Client: A proline marks this site, where a loop meets a helix in a hemerythrin-like domain-containing protein from unclassified Bacteroidota.

The target: MKKIIEDLVNDHKLIVSLLDVIDKIDNSKNYEKDYFEKIIYVIKNFADKFHHGKEEEILYPYVVEHKGFSKENGPVAIMFIEHDEGRGYVKKASDELNKANSINKDVIISNLKLYSDLLRGHIYKEDNILFPMIDNVITDDENEQIFLLYQIVIKNNKEVIDNSIKHLKEL

The starting minibinder: MEREQFLIGQVKFAKADFEARGGKAAPSLPDWAIEAFEELKEISDDEELLEEFEEFLEEYKKSQ

Structure prediction before any mutation:
Amino acid sequence: MKKIIEDLVNDHKLIVSLLDVIDKIDNSKNYEKDYFEKIIYVIKNFADKFHHGKEEEILYPYVVEHKGFSKENGPVAIMFIEHDEGRGYVKKASDELNKANSINKDVIISNLKLYSDLLRGHIYKEDNILFPMIDNVITDDENEQIFLLYQIVIKNNKEVIDNSIKHLKEL
Amino acid sequence: MEREQFLIGQVKFAKADFEARGGKAAPSLPDWAIEAFEELKEISDDEELLEEFEEFLEEYKKSQ
Repeated sequence: MKKIIEDLVNDHKLIVSLLDVIDKIDNSKNYEKDYFEKIIYVIKNFADKFHHGKEEEILYPYVVEHKGFSKENGPVAIMFIEHDEGRGYVKKASDELNKANSINKDVIISNLKLYSDLLRGHIYKEDNILFPMIDNVITDDENEQIFLLYQIVIKNNKEVIDNSIKHLKEL
Repeated sequence: MEREQFLIGQVKFAKADFEARGGKAAPSLPDWAIEAFEELKEISDDEELLEEFEEFLEEYKKSQ
């Protein structure tokens, strides 16, 4: 497994840990606002900006341009669509949490659980089908060059990574 | 062989996506999986895999 794929699969392990937290949310329990703020922080900054940023800005454009994948039809197209769907769920949860008054936690929890259901299916398709397809067509030289680009993103997001790990331990 | 592997991946992904959606097709993308399978039938001799994919695509077409 090439480094550019292994790196993304490792991100998925952290994301799945977050999905496990979300799935355990109990509507009958009281949660501080900070509890949801930590979950939403990890979704927006780690799962979306950092992780999906590597996919959408580096990997997927590369394989669309050079490896015969289509941005309009097929697996990569579905991944972009599902990233946008996930953003929609997070936005609904985040907007509700940030209301000045009359916060409805059921809206927050239901959208977070929709996010979790989407992302579990999403990660399965990437890890088991799409990423193996990409791994099979990426050369060792391309792996080294693309990984240099990942390293810039990783360096620029060290605080996000550290904070997300800390939040997951607290949750 | 590279083309065959790519087409196999396309149909496997569509199958996994269909299953992840509870046995319903994605609203926007029915035709690309069918087209990939039709081309795969022309170049592959893997009869067991082609039979598996044909069963999937028959179910997929019914869900539309």

How do they meet?

Consultant: That proline, target P75, touches binder Q10 and F13 from the first helix and W32 from the second. Binder D17 and R21 form salt bridges with target K125 and E82, respectively. All structures and binding changes here are computed, with no measurement to confirm them.

Client: Binder loop residue A26 has no steady contact. How would A26S change engagement?

Consultant: Predicted engagement is about unchanged. Serine only grazes target I78, probably too lightly to matter.

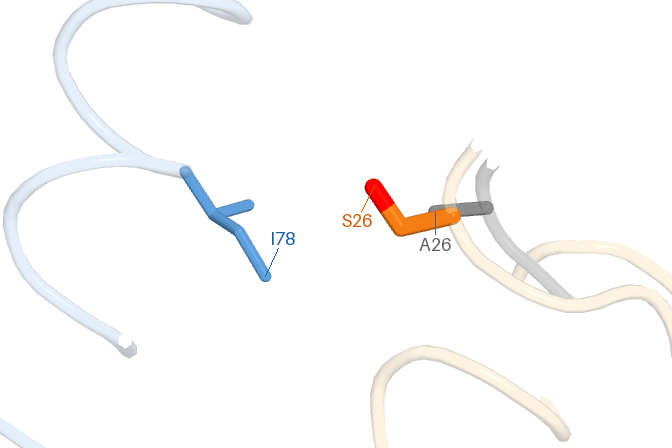
A26S near target I78, with the old side chain gray, the new one orange and target residues blue. Here and below, any dashes link polar atoms that lie close in one sampled model; the description keeps to bonds found in a majority of the models.

Client: In the binder's first helix, G9 brushes target I129 and M133, and A16 brushes Y124, K125 and I129. Weaker or stronger with G9R/A16P?

Consultant: Far weaker in the prediction, with no reliable placement on the target. Arginine may crowd the interface and proline may break the helix; either could be responsible.

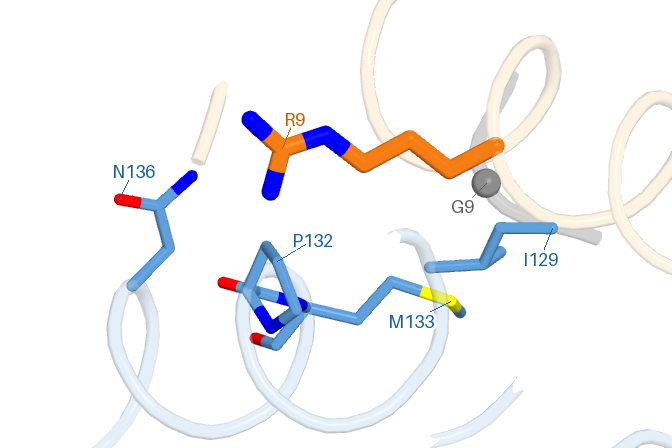
G9R with target I129, P132, M133 and N136.

Client: Binder A20, on that helix, grazes target G121, while loop residue P30 lacks steady contact. Is A20F/P30G stronger, weaker or no change?

Consultant: Stronger, as modelled, so this design becomes the parent. F20 lies against target G121, Y124 and K125, plausibly filling the space over glycine. G30 makes no steady contact, but could contribute through loop flexibility. Binder D17 also gains contact with I78.

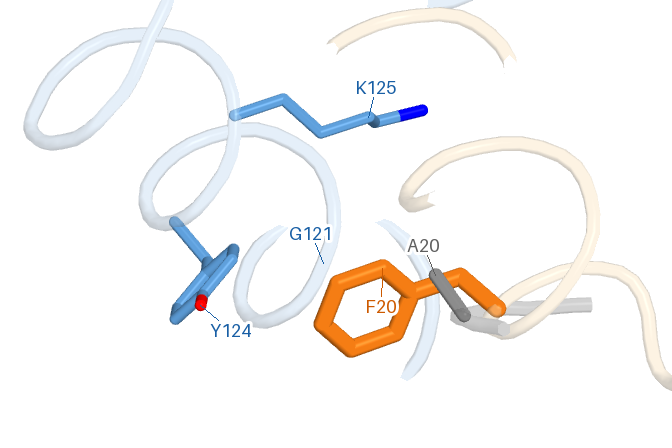
A20F with target G121, Y124 and K125.

Client: Binder E2, at the N-terminus, brushes target V137, and R21 pairs with E82. Is E2R/R21K bad news?

Consultant: Yes, predicted binding suffers. R2 skims target N136 and V137, and K21 keeps the salt bridge, still near the like-charged K125. Binder D17 loses I78, but the contacts don't single out a cause.

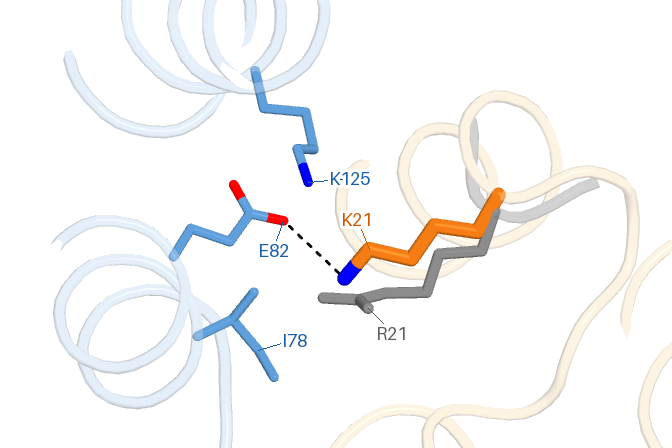
R21K with target I78, E82 and K125.

Client: Binder F13 nestles among target P75, I78, M79, K125, I129 and L130, while W32 covers N73, G74, P75 and I78. Does F13D/W32H hold on as well?

Consultant: No, its predicted hold is far poorer, and no dependable pose emerges. Burying aspartate in a greasy pocket is probably costly, though the smaller histidine may share the blame.

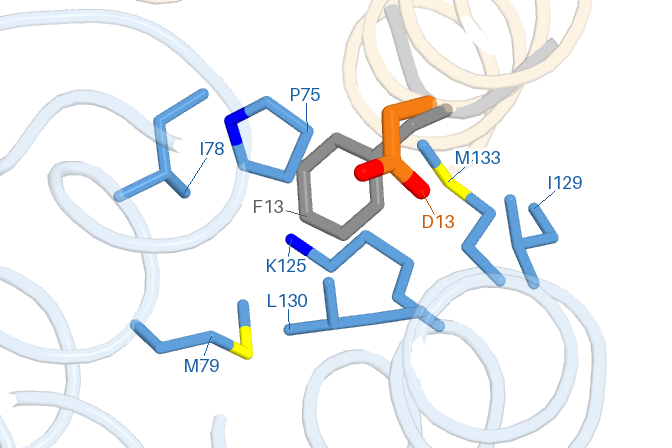
F13D, laid onto the parent's pose, with target P75, I78, M79, K125, I129 and L130.

Client: How would W32Y alone affect engagement at that N73-to-I78 patch?

Consultant: Computed engagement stays about level. Tyrosine keeps target N73 and G74 but lets go of P75 and I78, while binder L29 picks up G74, perhaps compensating.

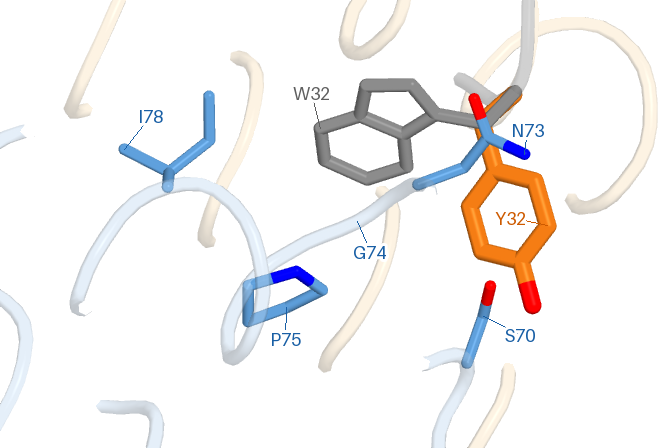
W32Y with target N73, G74, P75 and I78.

Client: Weaker or stronger with E2K, replacing the glutamate that skims target V137?

Consultant: Neither, by prediction. Lysine finds no steady partner, suggesting that the light touch matters little.

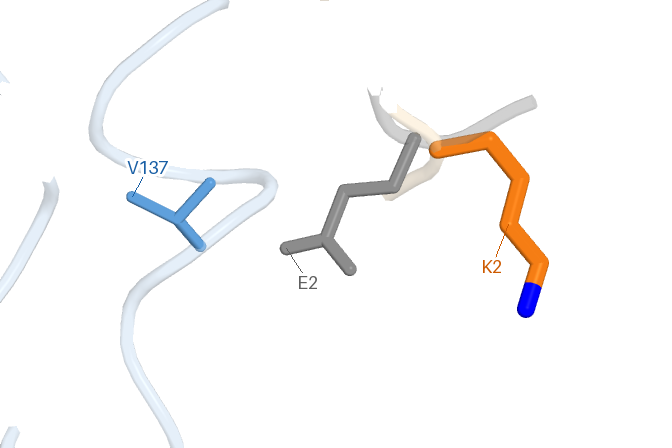
E2K near target V137.

Client: Binder A16 lightly meets target Y124, K125 and I129. Where would you sort A16R?

Consultant: Under no predicted change. Arginine rests against Y124 and I129, so there seems to be room, though positive charge near K125 may offset the added contact.

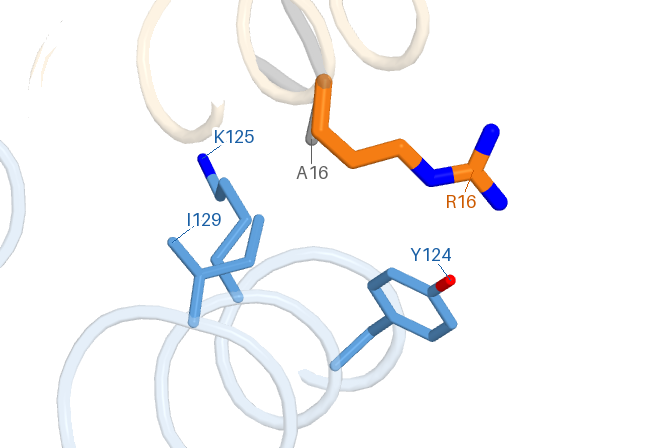
A16R with target Y124, K125 and I129.

Client: Binder R21 bridges to target E82, and A26 now brushes I78. Does R21K/A26E hurt?

Consultant: No, the forecast is neutral. K21 preserves the bridge, and E26 has no steady contact. Binder D17 loses I78 here too, so that loss alone hardly explains the E2R/R21K result.

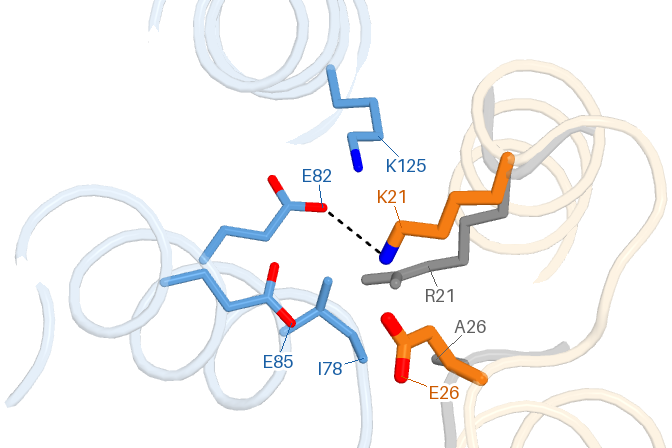
R21K/A26E with target I78, E82, E85 and K125.

Client: With E2T replacing the glutamate beside target V137, does the binder hold on as well?

Consultant: Yes, and it is expected to hold better, making this the new parent. Threonine has no steady contact, but binder M1 now settles against target M133 and N136, with a backbone hydrogen bond to N136. The benefit looks indirect, perhaps from repositioning the N-terminus.

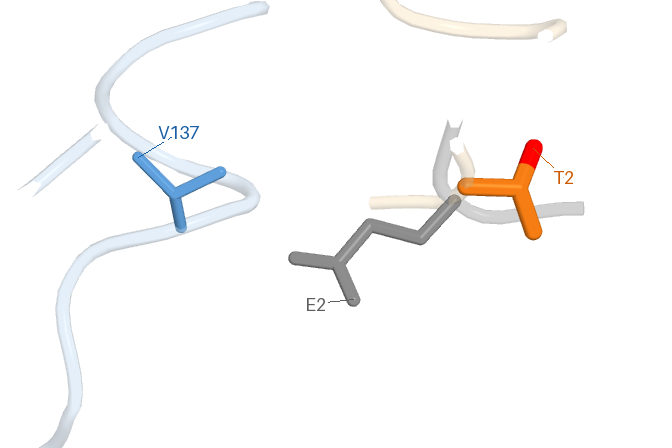
E2T near target V137.

Client: Binder loop residue S28 lacks steady contact, and W32 still covers target N73, G74, P75 and I78. What does S28N/W32Y do to engagement?

Consultant: It leaves modelled engagement much the same. N28 finds no partner, and tyrosine covers the same patch, apparently standing in for tryptophan.

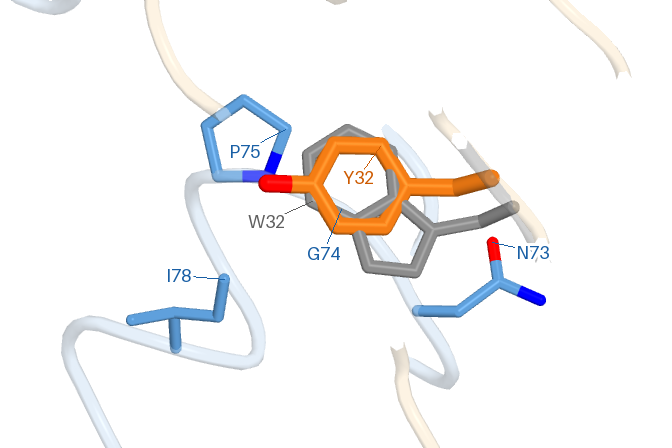
W32Y with target N73, G74, P75 and I78.

Client: W32Y/F37Y changes that tryptophan and a second-helix binder residue with no steady target contact. Weaker or stronger?

Consultant: Weaker, the prediction says. Y32 touches target S70, N73 and G74 but leaves P75 and I78, and Y37 stays out of contact. Binder D17 loses I78 and L29 loses I81. Thinner hydrophobic cover may be the cost.

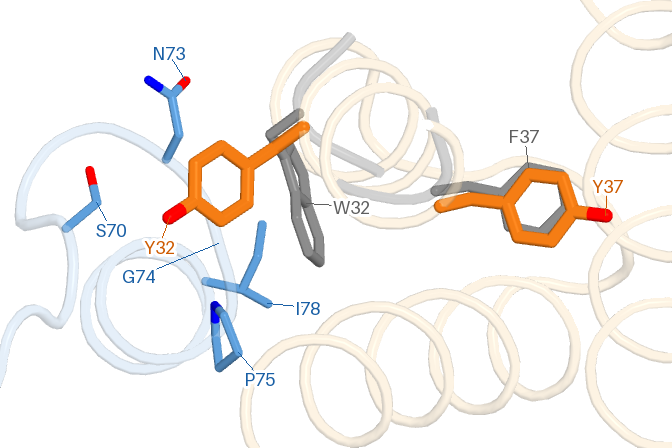
W32Y/F37Y with target S70, N73, G74, P75 and I78.

Client: Binder D31, next to that tryptophan, has no steady partner. Which bin for D31N/W32Y?

Consultant: No change in computed binding. N31 grazes target N73, and Y32 retains the tryptophan's contacts, which probably preserves the fit.

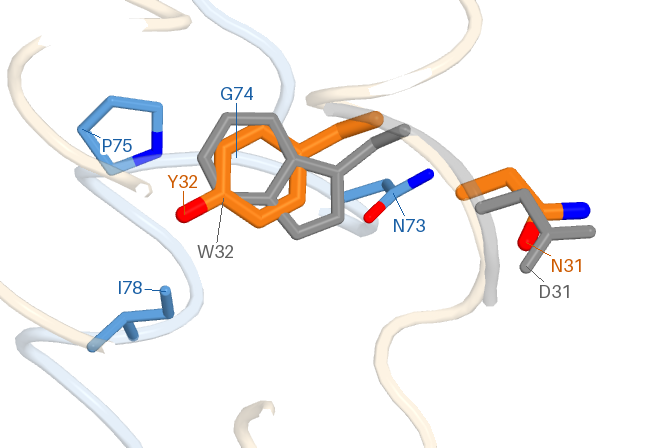
D31N/W32Y with target N73, G74, P75 and I78.

Client: Binder loop residue L29 leans on target I78 and I81, beside W32's patch. Is L29G/W32Y bad news?

Consultant: No, it is predicted to be neutral. Glycine gives up both isoleucines and just skims target E72 and N73, while Y32 covers the whole patch. Leucine seems dispensable in this combination.

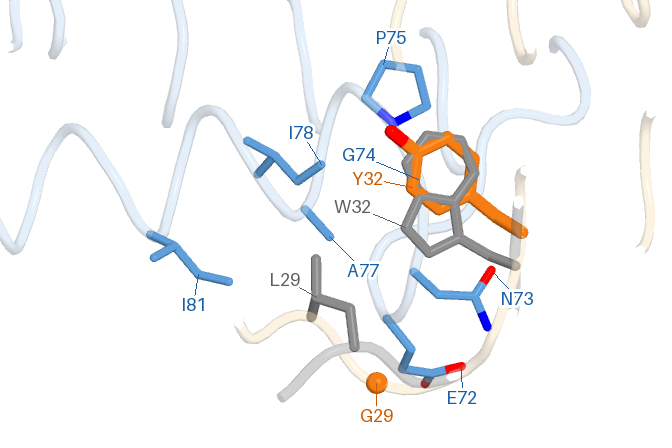
L29G/W32Y with target E72, N73, G74, P75, I78 and I81.

Client: Binder Q10 and W32 both rest against target P75. Does Q10K/W32L hold on as well?

Consultant: No, the modelled hold is far weaker. K10 only brushes target M133, and L32 keeps just N73. Both leave P75, a likely cause, and new contacts from binder K12 and A16 apparently can't compensate. Neither mutation is isolated.

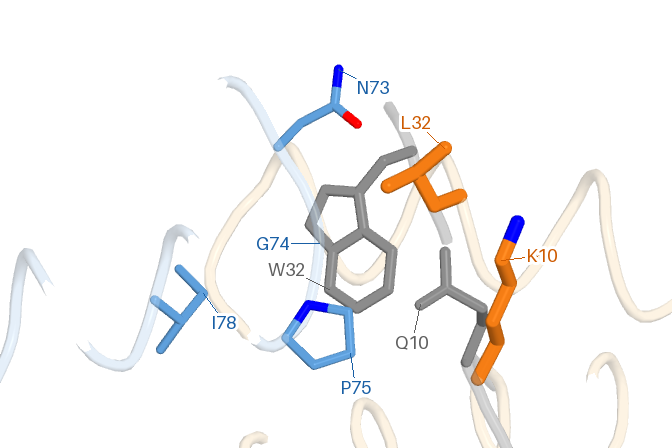
Q10K/W32L with target N73, G74, P75 and I78.

Client: How would D31K/W32P, replacing the unpartnered aspartate and the tryptophan over target P75, change engagement?

Consultant: It weakens predicted engagement. K31 has no steady contact, and P32 reaches only target N73. Binder L29 moves onto G74 and P75, and S28 gains a backbone hydrogen bond with G74, but M1 loses its bond to N136. The rearranged loop seems a poor substitute for an aromatic ring.

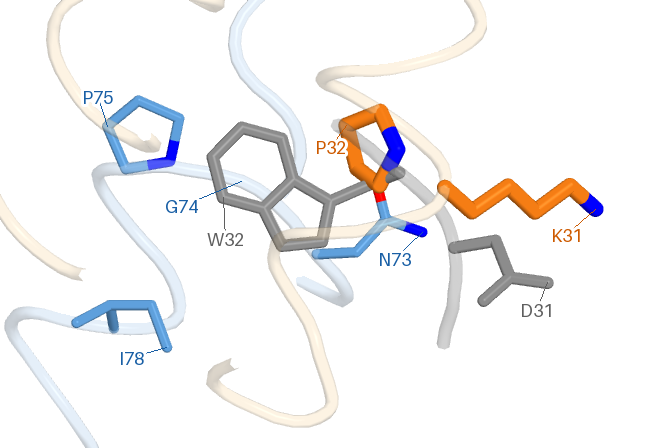
D31K/W32P with target N73, G74, P75 and I78.

Client: And W32Y alone, over target N73, G74, P75 and I78 in the parent carrying T2: weaker or stronger?

Consultant: Weaker, as computed. Tyrosine keeps only N73 and G74, binder D17 loses I78, and L29 trades I81 for G74. F37Y therefore isn't needed to explain the W32Y/F37Y decline. On this parent, tyrosine appears adequate only when it reaches P75 and I78, though the earlier parent tolerates losing them.

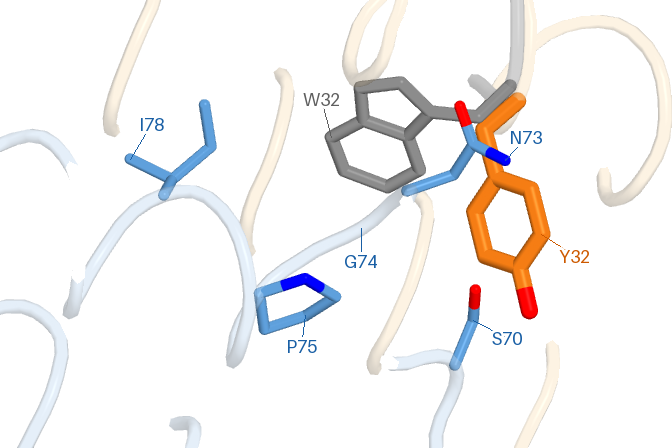
W32Y with target S70, N73, G74, P75 and I78.

Client: Which design is best overall?

Consultant: The one carrying E2T/A20F/P30G, predicted to bind far better than the start, with a confidently modelled interface.

Its sequence: MTREQFLIGQVKFAKADFEFRGGKAAPSLGDWAIEAFEELKEISDDEELLEEFEEFLEEYKKSQ

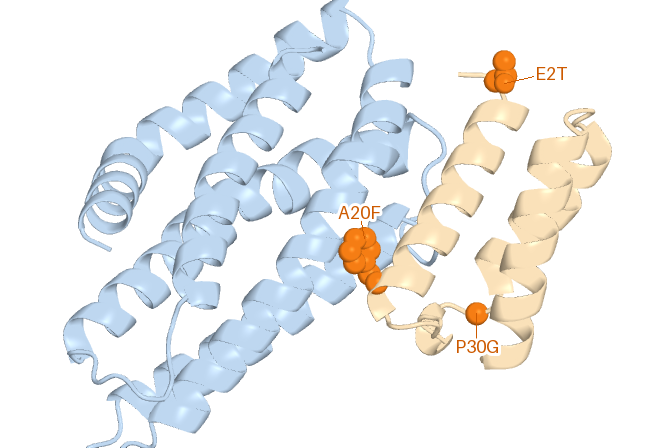
The final complex, with the target pale blue, the binder pale orange and side chains that differ from the start as orange spheres.

Client: So what does this target want?

Consultant: The predictions favor hydrophobic cover around target P75 and I78: binder F13 in the pocket, Q10 alongside and a large aromatic at 32, most dependably tryptophan. They favor F20 over target G121 and Y124, a mutation seen only together with G30, and T2, which seems to help M1 reach M133 and N136. Binder F6 also meets target F69 and M133. At the polar edge, the best design keeps binder D17 opposite K125 and a positive residue at 21 opposite E82.

The designs predicted to fare worst suggest avoiding charge at binder 9, 10 or 13, proline within the first helix, and histidine or leucine at 32. Proline at 32 also looks unfavorable. Each of these warnings comes from paired mutations, so individual blame remains uncertain.